# Reading a minibinder interface on ribosomal RNA small subunit methyltransferase E

The target is ribosomal RNA small subunit methyltransferase E from Micrococcales, a bacterial enzyme that methylates the RNA of the small ribosomal subunit. The site considered here spans several loop segments and an adjoining helical stretch. Facing it is a helical minibinder of 70 residues.

Target sequence: MSAPLFLVGPGTLADGTTTVHLDGPEGRHAADVQRLNPGEQVLLADGTGRVAVCTVTAVGRGVLDLAVEQLRDEPEPARRLVLVQALAKGDRDLMAVEAATELDVDEVVPWQADRSIVRWKGERGDKARRKWEQTAVAATKQSRRARVPVVGQLAGRAALLERVRAADLAVVLHEEATEPLTALPLPEQGEVLLVVGPEGGITPEELDALAAAGARPVRLGRTVLRTSTAGAAALAALHTLGGWR

Starting binder: MSEVEKYKDSDEDDVYHYYVLYKYYKENGGTKESFEKMFDDVWEDPDDTEEEYEEWKKYFDLAMEIYDNE

Co-folded model of the target and the binder:
Amino acid sequence: MSAPLFLVGPGTLADGTTTVHLDGPEGRHAADVQRLNPGEQVLLADGTGRVAVCTVTAVGRGVLDLAVEQLRDEPEPARRLVLVQALAKGDRDLMAVEAATELDVDEVVPWQADRSIVRWKGERGDKARRKWEQTAVAATKQSRRARVPVVGQLAGRAALLERVRAADLAVVLHEEATEPLTALPLPEQGEVLLVVGPEGGITPEELDALAAAGARPVRLGRTVLRTSTAGAAALAALHTLGGWR
Amino acid sequence: MSEVEKYKDSDEDDVYHYYVLYKYYKENGGTKESFEKMFDDVWEDPDDTEEEYEEWKKYFDLAMEIYDNE
Repeated sequence: MSAPLFLVGPGTLADGTTTVHLDGPEGRHAADVQRLNPGEQVLLADGTGRVAVCTVTAVGRGVLDLAVEQLRDEPEPARRLVLVQALAKGDRDLMAVEAATELDVDEVVPWQADRSIVRWKGERGDKARRKWEQTAVAATKQSRRARVPVVGQLAGRAALLERVRAADLAVVLHEEATEPLTALPLPEQGEVLLVVGPEGGITPEELDALAAAGARPVRLGRTVLRTSTAGAAALAALHTLGGWR
Repeated sequence: MSEVEKYKDSDEDDVYHYYVLYKYYKENGGTKESFEKMFDDVWEDPDDTEEEYEEWKKYFDLAMEIYDNE
């Protein structure tokens, strides 16, 4: 069973840090919910790649004192993986965010696709985006990642096309595509953008615009993948192509 | 020109969005009842207020009404 991970703020894990006092929501989660005891190991991450391997030295109401055994830094990946996920009904887009986070995605971008029944506007939209952020944070801790993936701003057509033009590789998963994702040349570095449509699919007009901007329609396997599954499957394929060990 | 066009690029562009989506859904064998269920499934989030639901439902219903009366 791996040690639980908690998030700390900027500067908490500075060079030479030997002790940390964990309080606030993370302290309450560690002490009151997970009920950690002295002698147990925990991980602290500042979300930027720095991790402290710690031992609990004292527990109070909603707080922990920790001894830092090791500070380490995870290098930034050469390839930055970005999942553009169409808004989906129920918790299906949150499932995609959770799975993508577990599969080491660097950024998730909510996309207002033409065939999404879900729309984000006003305060409801702000709440929905915060749920994506909360999902990414929870999945980061659960998967013991040193970096919290960025949740981007809601993209409409124009913003999405600009991201496609800027990416070093942009692909759109499409069930009728003939080119397999696994046949594409993966760039050694830079941004790889993966576009996943809603349950109702990507419209022909959307696909034409994406292709004109430089995105490549690709297929992954022989079966139709659900919007909640497609991103994770593609991320795993991309990692494998990149020498995932 | 369809009545829905006045909603395109307006503060009420959700009417246009749902009209285009409903039209597509109906042309592919969907029913009004199943489309309404899809909308309601979106709004079963416990964080949503009754006021938010009613405002979005208004746009959704208007979109279907425009399509069904053409």

On the target, the site includes the loop from Q112 to K121, the nearby loop residues K89 and G200, and the helical residues E123, R124, K127 and K131. The binder meets it with helices 2, 3 and 4 and the loop that follows helix 3.

None of these binders has been made or tested, so every structure and binding effect described is a prediction. Each design adds mutations to the working design, meaning the best one so far, and is compared with it.

## The binder's loop and the helices before it

The first design carries D48E in the binder's loop, and predicted binding is essentially unchanged. The aspartate forms a salt bridge with target R124, while the longer glutamate pairs with target K127. Binder D47 also loses its salt bridge to target K131. With several basic residues in reach, one partner may serve about as well as another. The starting binder remains the working design.

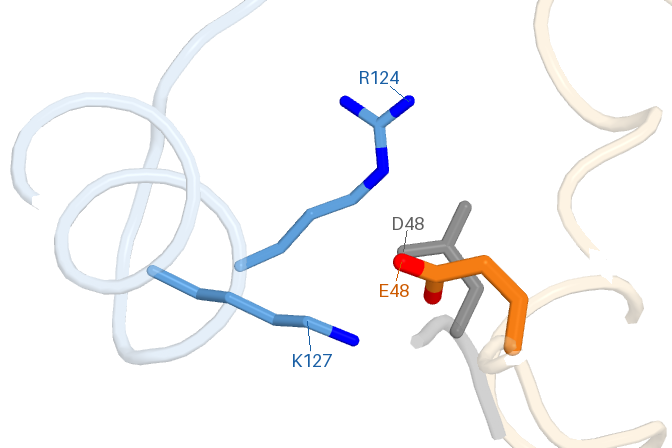
Binder mutation D48E beside target R124 and K127, with the old side chain in gray, the new one in orange and target residues in blue. Throughout, dashed lines are the polar contacts of just the one model drawn; a bond that most other predictions lack is treated as absent in the text.

M38D, in helix 3, is predicted to boost binding greatly. Methionine rests against target I117, whereas aspartate lies along target K89 and forms a salt bridge with it. The neighbors adjust too: binder F35 meets I117, binder D41 replaces V42 in nestling against K89, and the backbone of V42 hydrogen bonds to target R124. Binder Y18 loses its hold on I117. The new charge pair and these rearrangements plausibly share the credit, and M38D enters the working design.

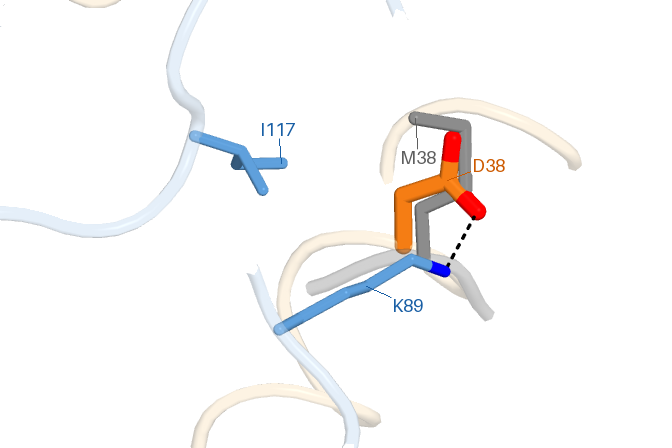
Binder mutation M38D with target K89 and I117.

With D14Y/F39W, the binder is predicted to bind far more weakly. D14, in helix 2, forms salt bridges with target R119 and K121. Tyrosine still touches those residues but has no charge to offer them. Position 39, in helix 3, only grazes target I117 with either ring. The lost charge is the likelier cause, although the mutations are not scored separately. Neither is kept.

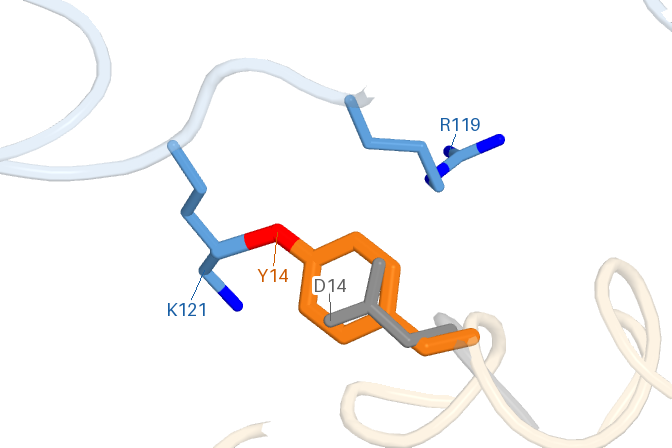
Binder mutation D14Y with target R119 and K121.

Back in the loop, D48W is expected to hurt. Tryptophan spreads across target R124, K127 and A128 but gives up the salt bridge to R124. Elsewhere, binder D47 gains a salt bridge to target K131, and binder D41 fits less closely against target K89. On this charged patch, broader contact apparently does not repay the loss of an acid, so D48 stays.

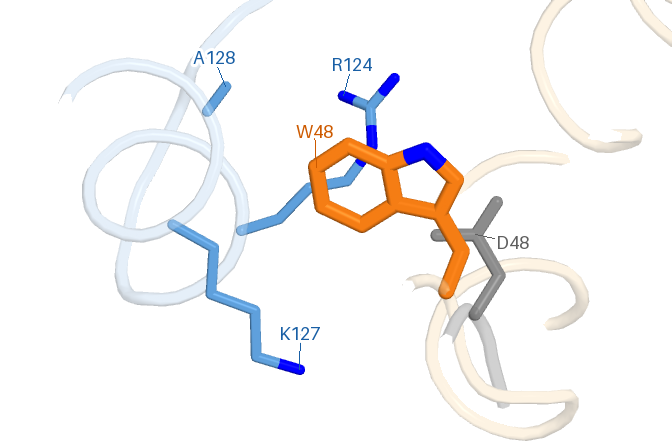
Binder mutation D48W with target R124, K127 and A128.

## Helices 2 and 4 along the target's loop

Y24W/W56M brings a predicted gain. In helix 2, the larger ring at position 24 keeps its contact with target R115 and extends to target G200. In helix 4, methionine at position 56 stays against target K121 but no longer reaches R119. Binder Y18 recovers its contact and hydrogen bond with target I117, binder D48 settles against target R124, and binder D14 sits less snugly while keeping its salt bridges. The benefit could come from the tryptophan's reach, the methionine's flexibility or both. The pair is carried forward.

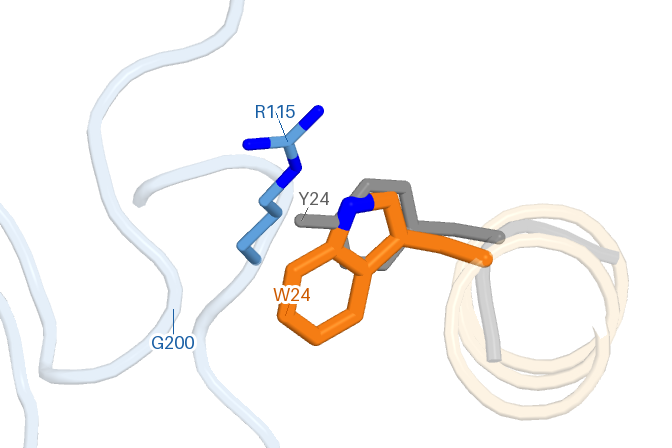
Binder mutation Y24W with target R115 and G200.

The next design, H17I/D41W, shows a large predicted loss. H17, in helix 2, lies against target D114 and R119 and hydrogen bonds to R119 and the backbone of target S116. Isoleucine has no polar side-chain atoms and retains only simple contact with R119. In helix 3, W41 leans on target K89 where aspartate had a salt bridge. Binder Y18 also slips off target I117, while M56 reaches R119. Each mutation removes polar pairing, so either could be responsible, and both are dropped.

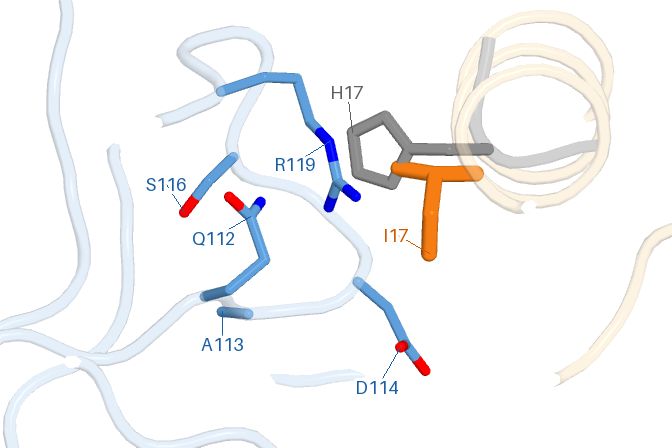
Binder mutation H17I with the target loop around D114, S116 and R119.

## Helix 3 and the loop, facing the target's lysines

D41I/D47S leaves predicted binding about where it was. Isoleucine touches target K89 without the former salt bridge. Serine preserves the hydrogen bond from the binder's backbone to target K127, and adds close contact and a side-chain hydrogen bond to that lysine. Binder M56 loses touch with target K121. The changes may cancel, or each may matter little. The working design stays as it is.

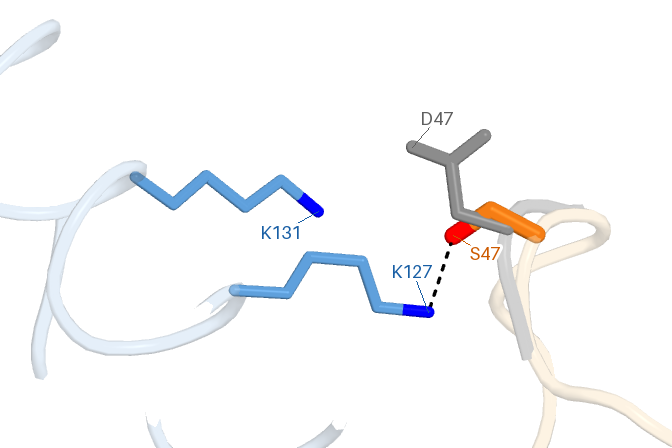
Binder mutation D47S with target K127 and K131.

The loop mutations D45E/D47N are predicted to diminish binding. E45 keeps the salt bridge to target K131, and N47 keeps the backbone hydrogen bond to target K127. However, the longer E45 comes close to target D91, and binder E52 now sits near target E123. Repulsion between these acids is a reasonable explanation, perhaps alongside the charge removed at position 47. The original aspartates remain.

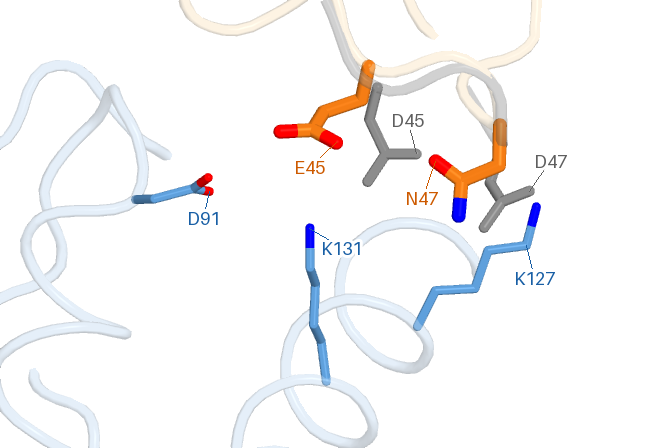
Binder mutations D45E/D47N with target D91, K127 and K131.

For D38Y, predicted binding is reduced. Tyrosine contacts target K89 and I117 but cannot reproduce the aspartate's salt bridge to K89. Since this mutation comes alone, it suggests that the surface this particular ring adds is worth less than the charge pair it replaces. The working design keeps D38.

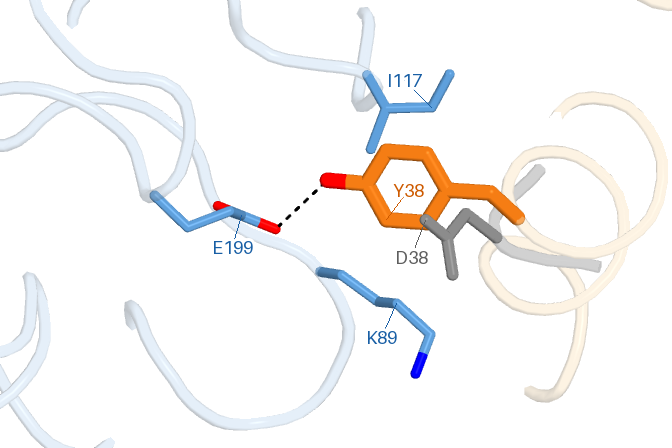
Binder mutation D38Y with target K89, I117 and E199.

## Around the target's S116 and I117

H17Y/L21M is expected to hurt. Tyrosine stays against target D114 and R119, and hydrogen bonds to target Q112 and the backbones of A113 and S116, but the hydrogen bond to R119 is gone. M21 touches target R115 and I117 just as leucine does. Binder D14 draws closer to its partners, while Y18 loses side-chain contact with I117 and M56 with target K121. The new hydrogen bonds seem not to cover the losses, though L21M may contribute as well. Neither mutation is retained.

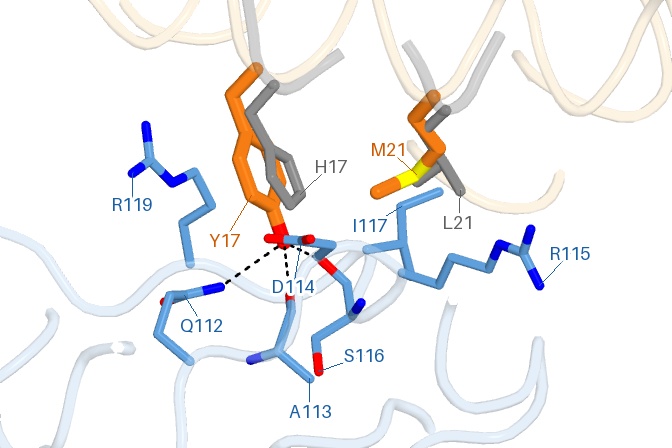
Binder mutations H17Y/L21M with target Q112 through I117 and R119.

A design with H17F/V42F is predicted to bind much more weakly. Phenylalanine at position 17 preserves contact with target D114 and R119 but makes none of histidine's hydrogen bonds. F42 keeps contact with target V118 and the backbone hydrogen bond to target R124, and its side chain meets R124 in place of I117. Binder D14 takes over from M56 against target K121. The missing hydrogen bonds are a likely cause, possibly compounded by bulk at position 42, and the pair is set aside.

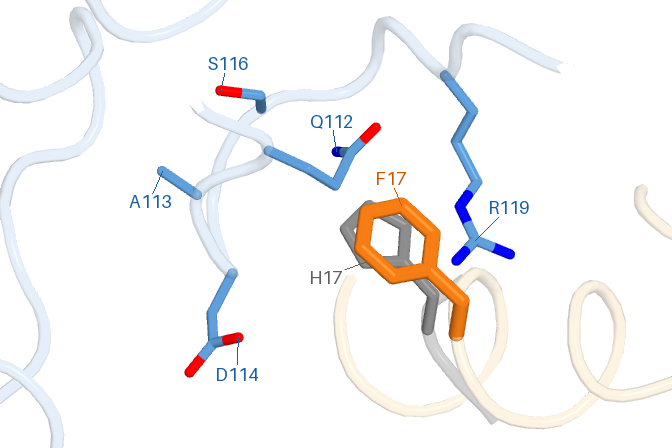
Binder mutation H17F with target residues including D114, S116 and R119.

## Around the target's R124

D48G produces a large predicted loss. Aspartate lies along target R124 and pairs with its charge, while glycine hardly reaches it. Binder D45 loses its salt bridge to target K131, Y18 loosens from target I117, and E52 approaches the like charge of target E123. A new backbone hydrogen bond from binder W43 to R124 does not appear to compensate. Glycine may loosen the loop as well as removing the charge, which would explain why it looks costlier than tryptophan here. D48 is kept.

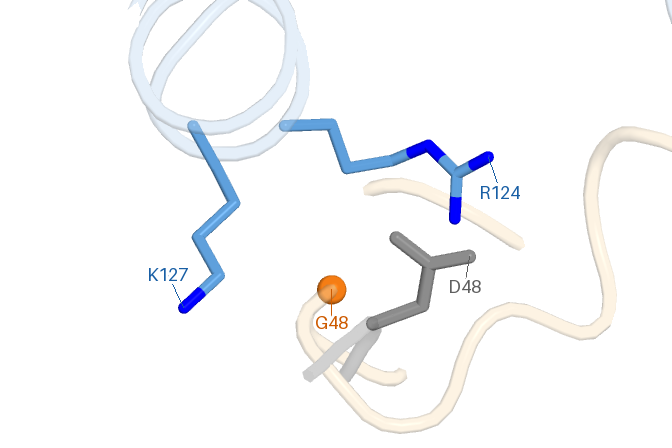
Binder mutation D48G with target R124 and K127.

Y25F/W43F makes no appreciable difference to predicted binding. Binder Y25 only brushes target I117, and F25 has no consistent contact with the target. At position 43, phenylalanine rests against target R124 as tryptophan does, so the smaller ring seems sufficient. The working design is left alone.

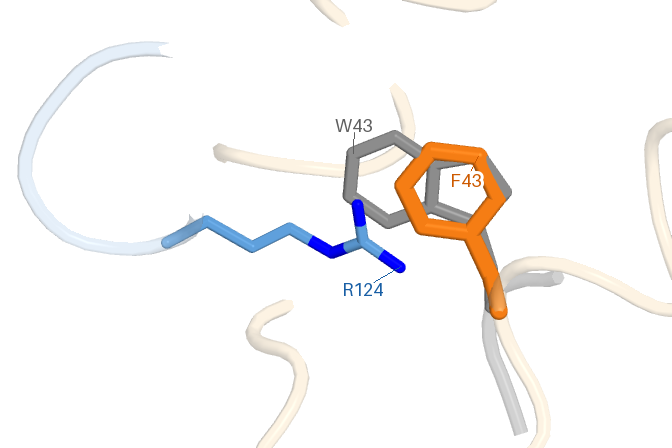
Binder mutation W43F with target R124.

Predicted binding is reduced by D14Q/V42E. Glutamine touches target K121 but gives up the salt bridges to R119 and K121. E42 gains a salt bridge to target R124 and trades contact with target I117 for K89, while binder D48 fits less closely against R124. As with D14Y, losing the acid at position 14 accompanies a predicted loss, and an acid added elsewhere apparently does not replace it. Neither mutation goes forward.

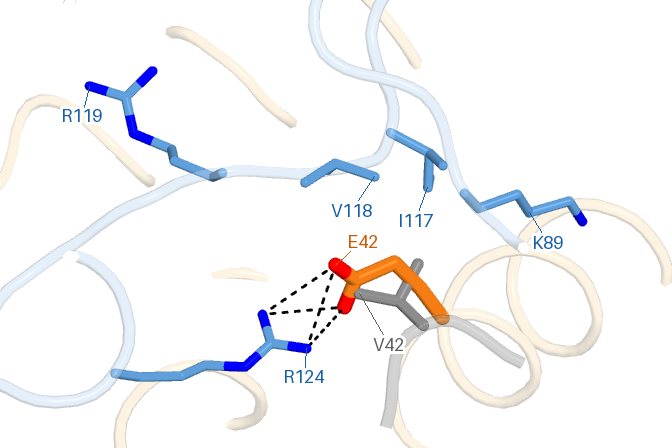
Binder mutation V42E with target K89, I117, V118, R119 and R124.

## Between the target's K89 and I117

D38W/V42S is predicted to bind more tightly. Tryptophan forfeits the salt bridge to target K89 but lies across both K89 and I117. Serine leaves target I117 and V118 for K89 and keeps the backbone hydrogen bond to target R124. Binder F39 now contacts I117 and binder E52 hydrogen bonds to the backbone of R124, though D48 sits less closely against that arginine.

Tyrosine at position 38 reaches the same target residues with a predicted loss, so an aromatic ring alone is not the explanation. Tryptophan's larger surface may matter, or the small serine may let helix 3 settle differently. Both mutations join the working design.

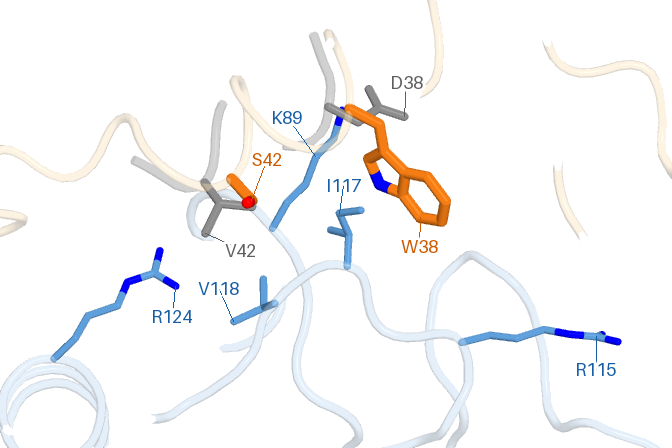
Binder mutations D38W/V42S with target K89, R115, I117, V118 and R124.

H17F/F35L is predicted to diminish binding sharply. F17 again touches target D114 and R119 without the hydrogen bonds to S116 and R119, and L35 in helix 3 almost loses the contact that phenylalanine has with target I117. H17F accompanies a large predicted loss with different partner mutations, which points toward the histidine's hydrogen bonds without isolating them. The working design is unchanged.

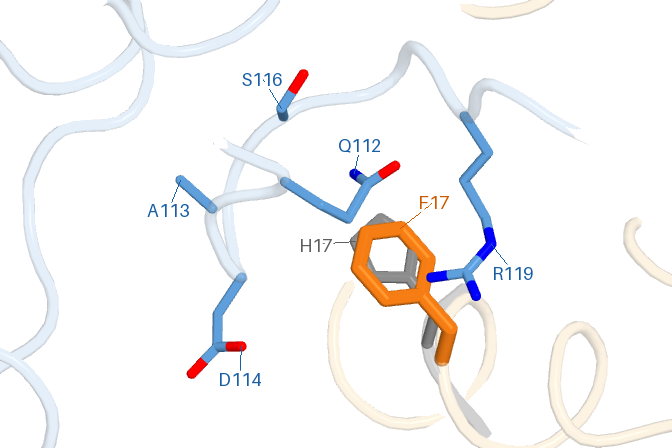
Binder mutation H17F with target Q112, A113, D114, S116 and R119.

## The interface as a whole

The best design in the series is the one produced by D38W/V42S. It differs from the start by Y24W/M38W/V42S/W56M and is predicted to bind far more tightly, with a confidently modelled interface.

Final binder: MSEVEKYKDSDEDDVYHYYVLYKWYKENGGTKESFEKWFDDSWEDPDDTEEEYEEMKKYFDLAMEIYDNE

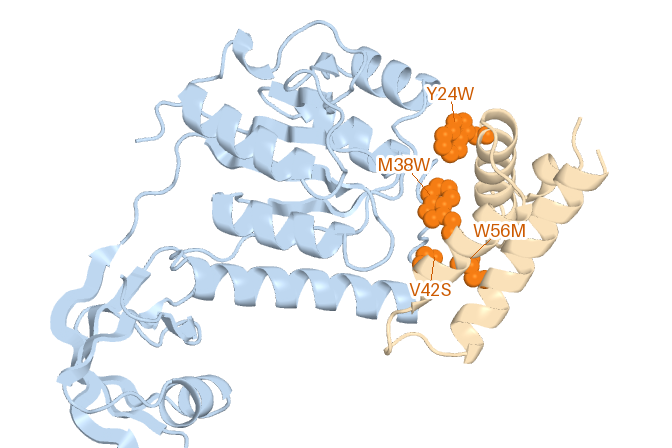
The whole final complex, with the target in pale blue, the binder in pale orange and side chains that differ from the start as orange spheres.

The predictions favor well-placed acids against this largely basic site. Binder D14, alongside D13, pairs with target R119 and K121. Position 48 does best with aspartate or glutamate near target R124 and K127, flanked by the salt bridges of binder D45, D47 and E52. At position 17 the favored residue is histidine, which hydrogen bonds to target R119 and the backbone of S116, although its replacements always come with another mutation.

Around target I117, the predictions favor a hydrophobic cluster of binder Y18, L21, F35, W38 and F39. Position 38 can meet target K89 with aspartate or, better, with tryptophan accompanied by serine at 42. Tryptophan at 24, reaching target R115 and G200, is favored together with methionine at 56. Binder positions 25 and 43 appear to accept phenylalanine.

The changes to avoid, by these predictions, are neutral residues at binder positions 14 and 48, especially glycine at 48, nonpolar replacements for H17, tyrosine alone in place of aspartate at 38, and loop changes that bring binder acids near target D91 or E123.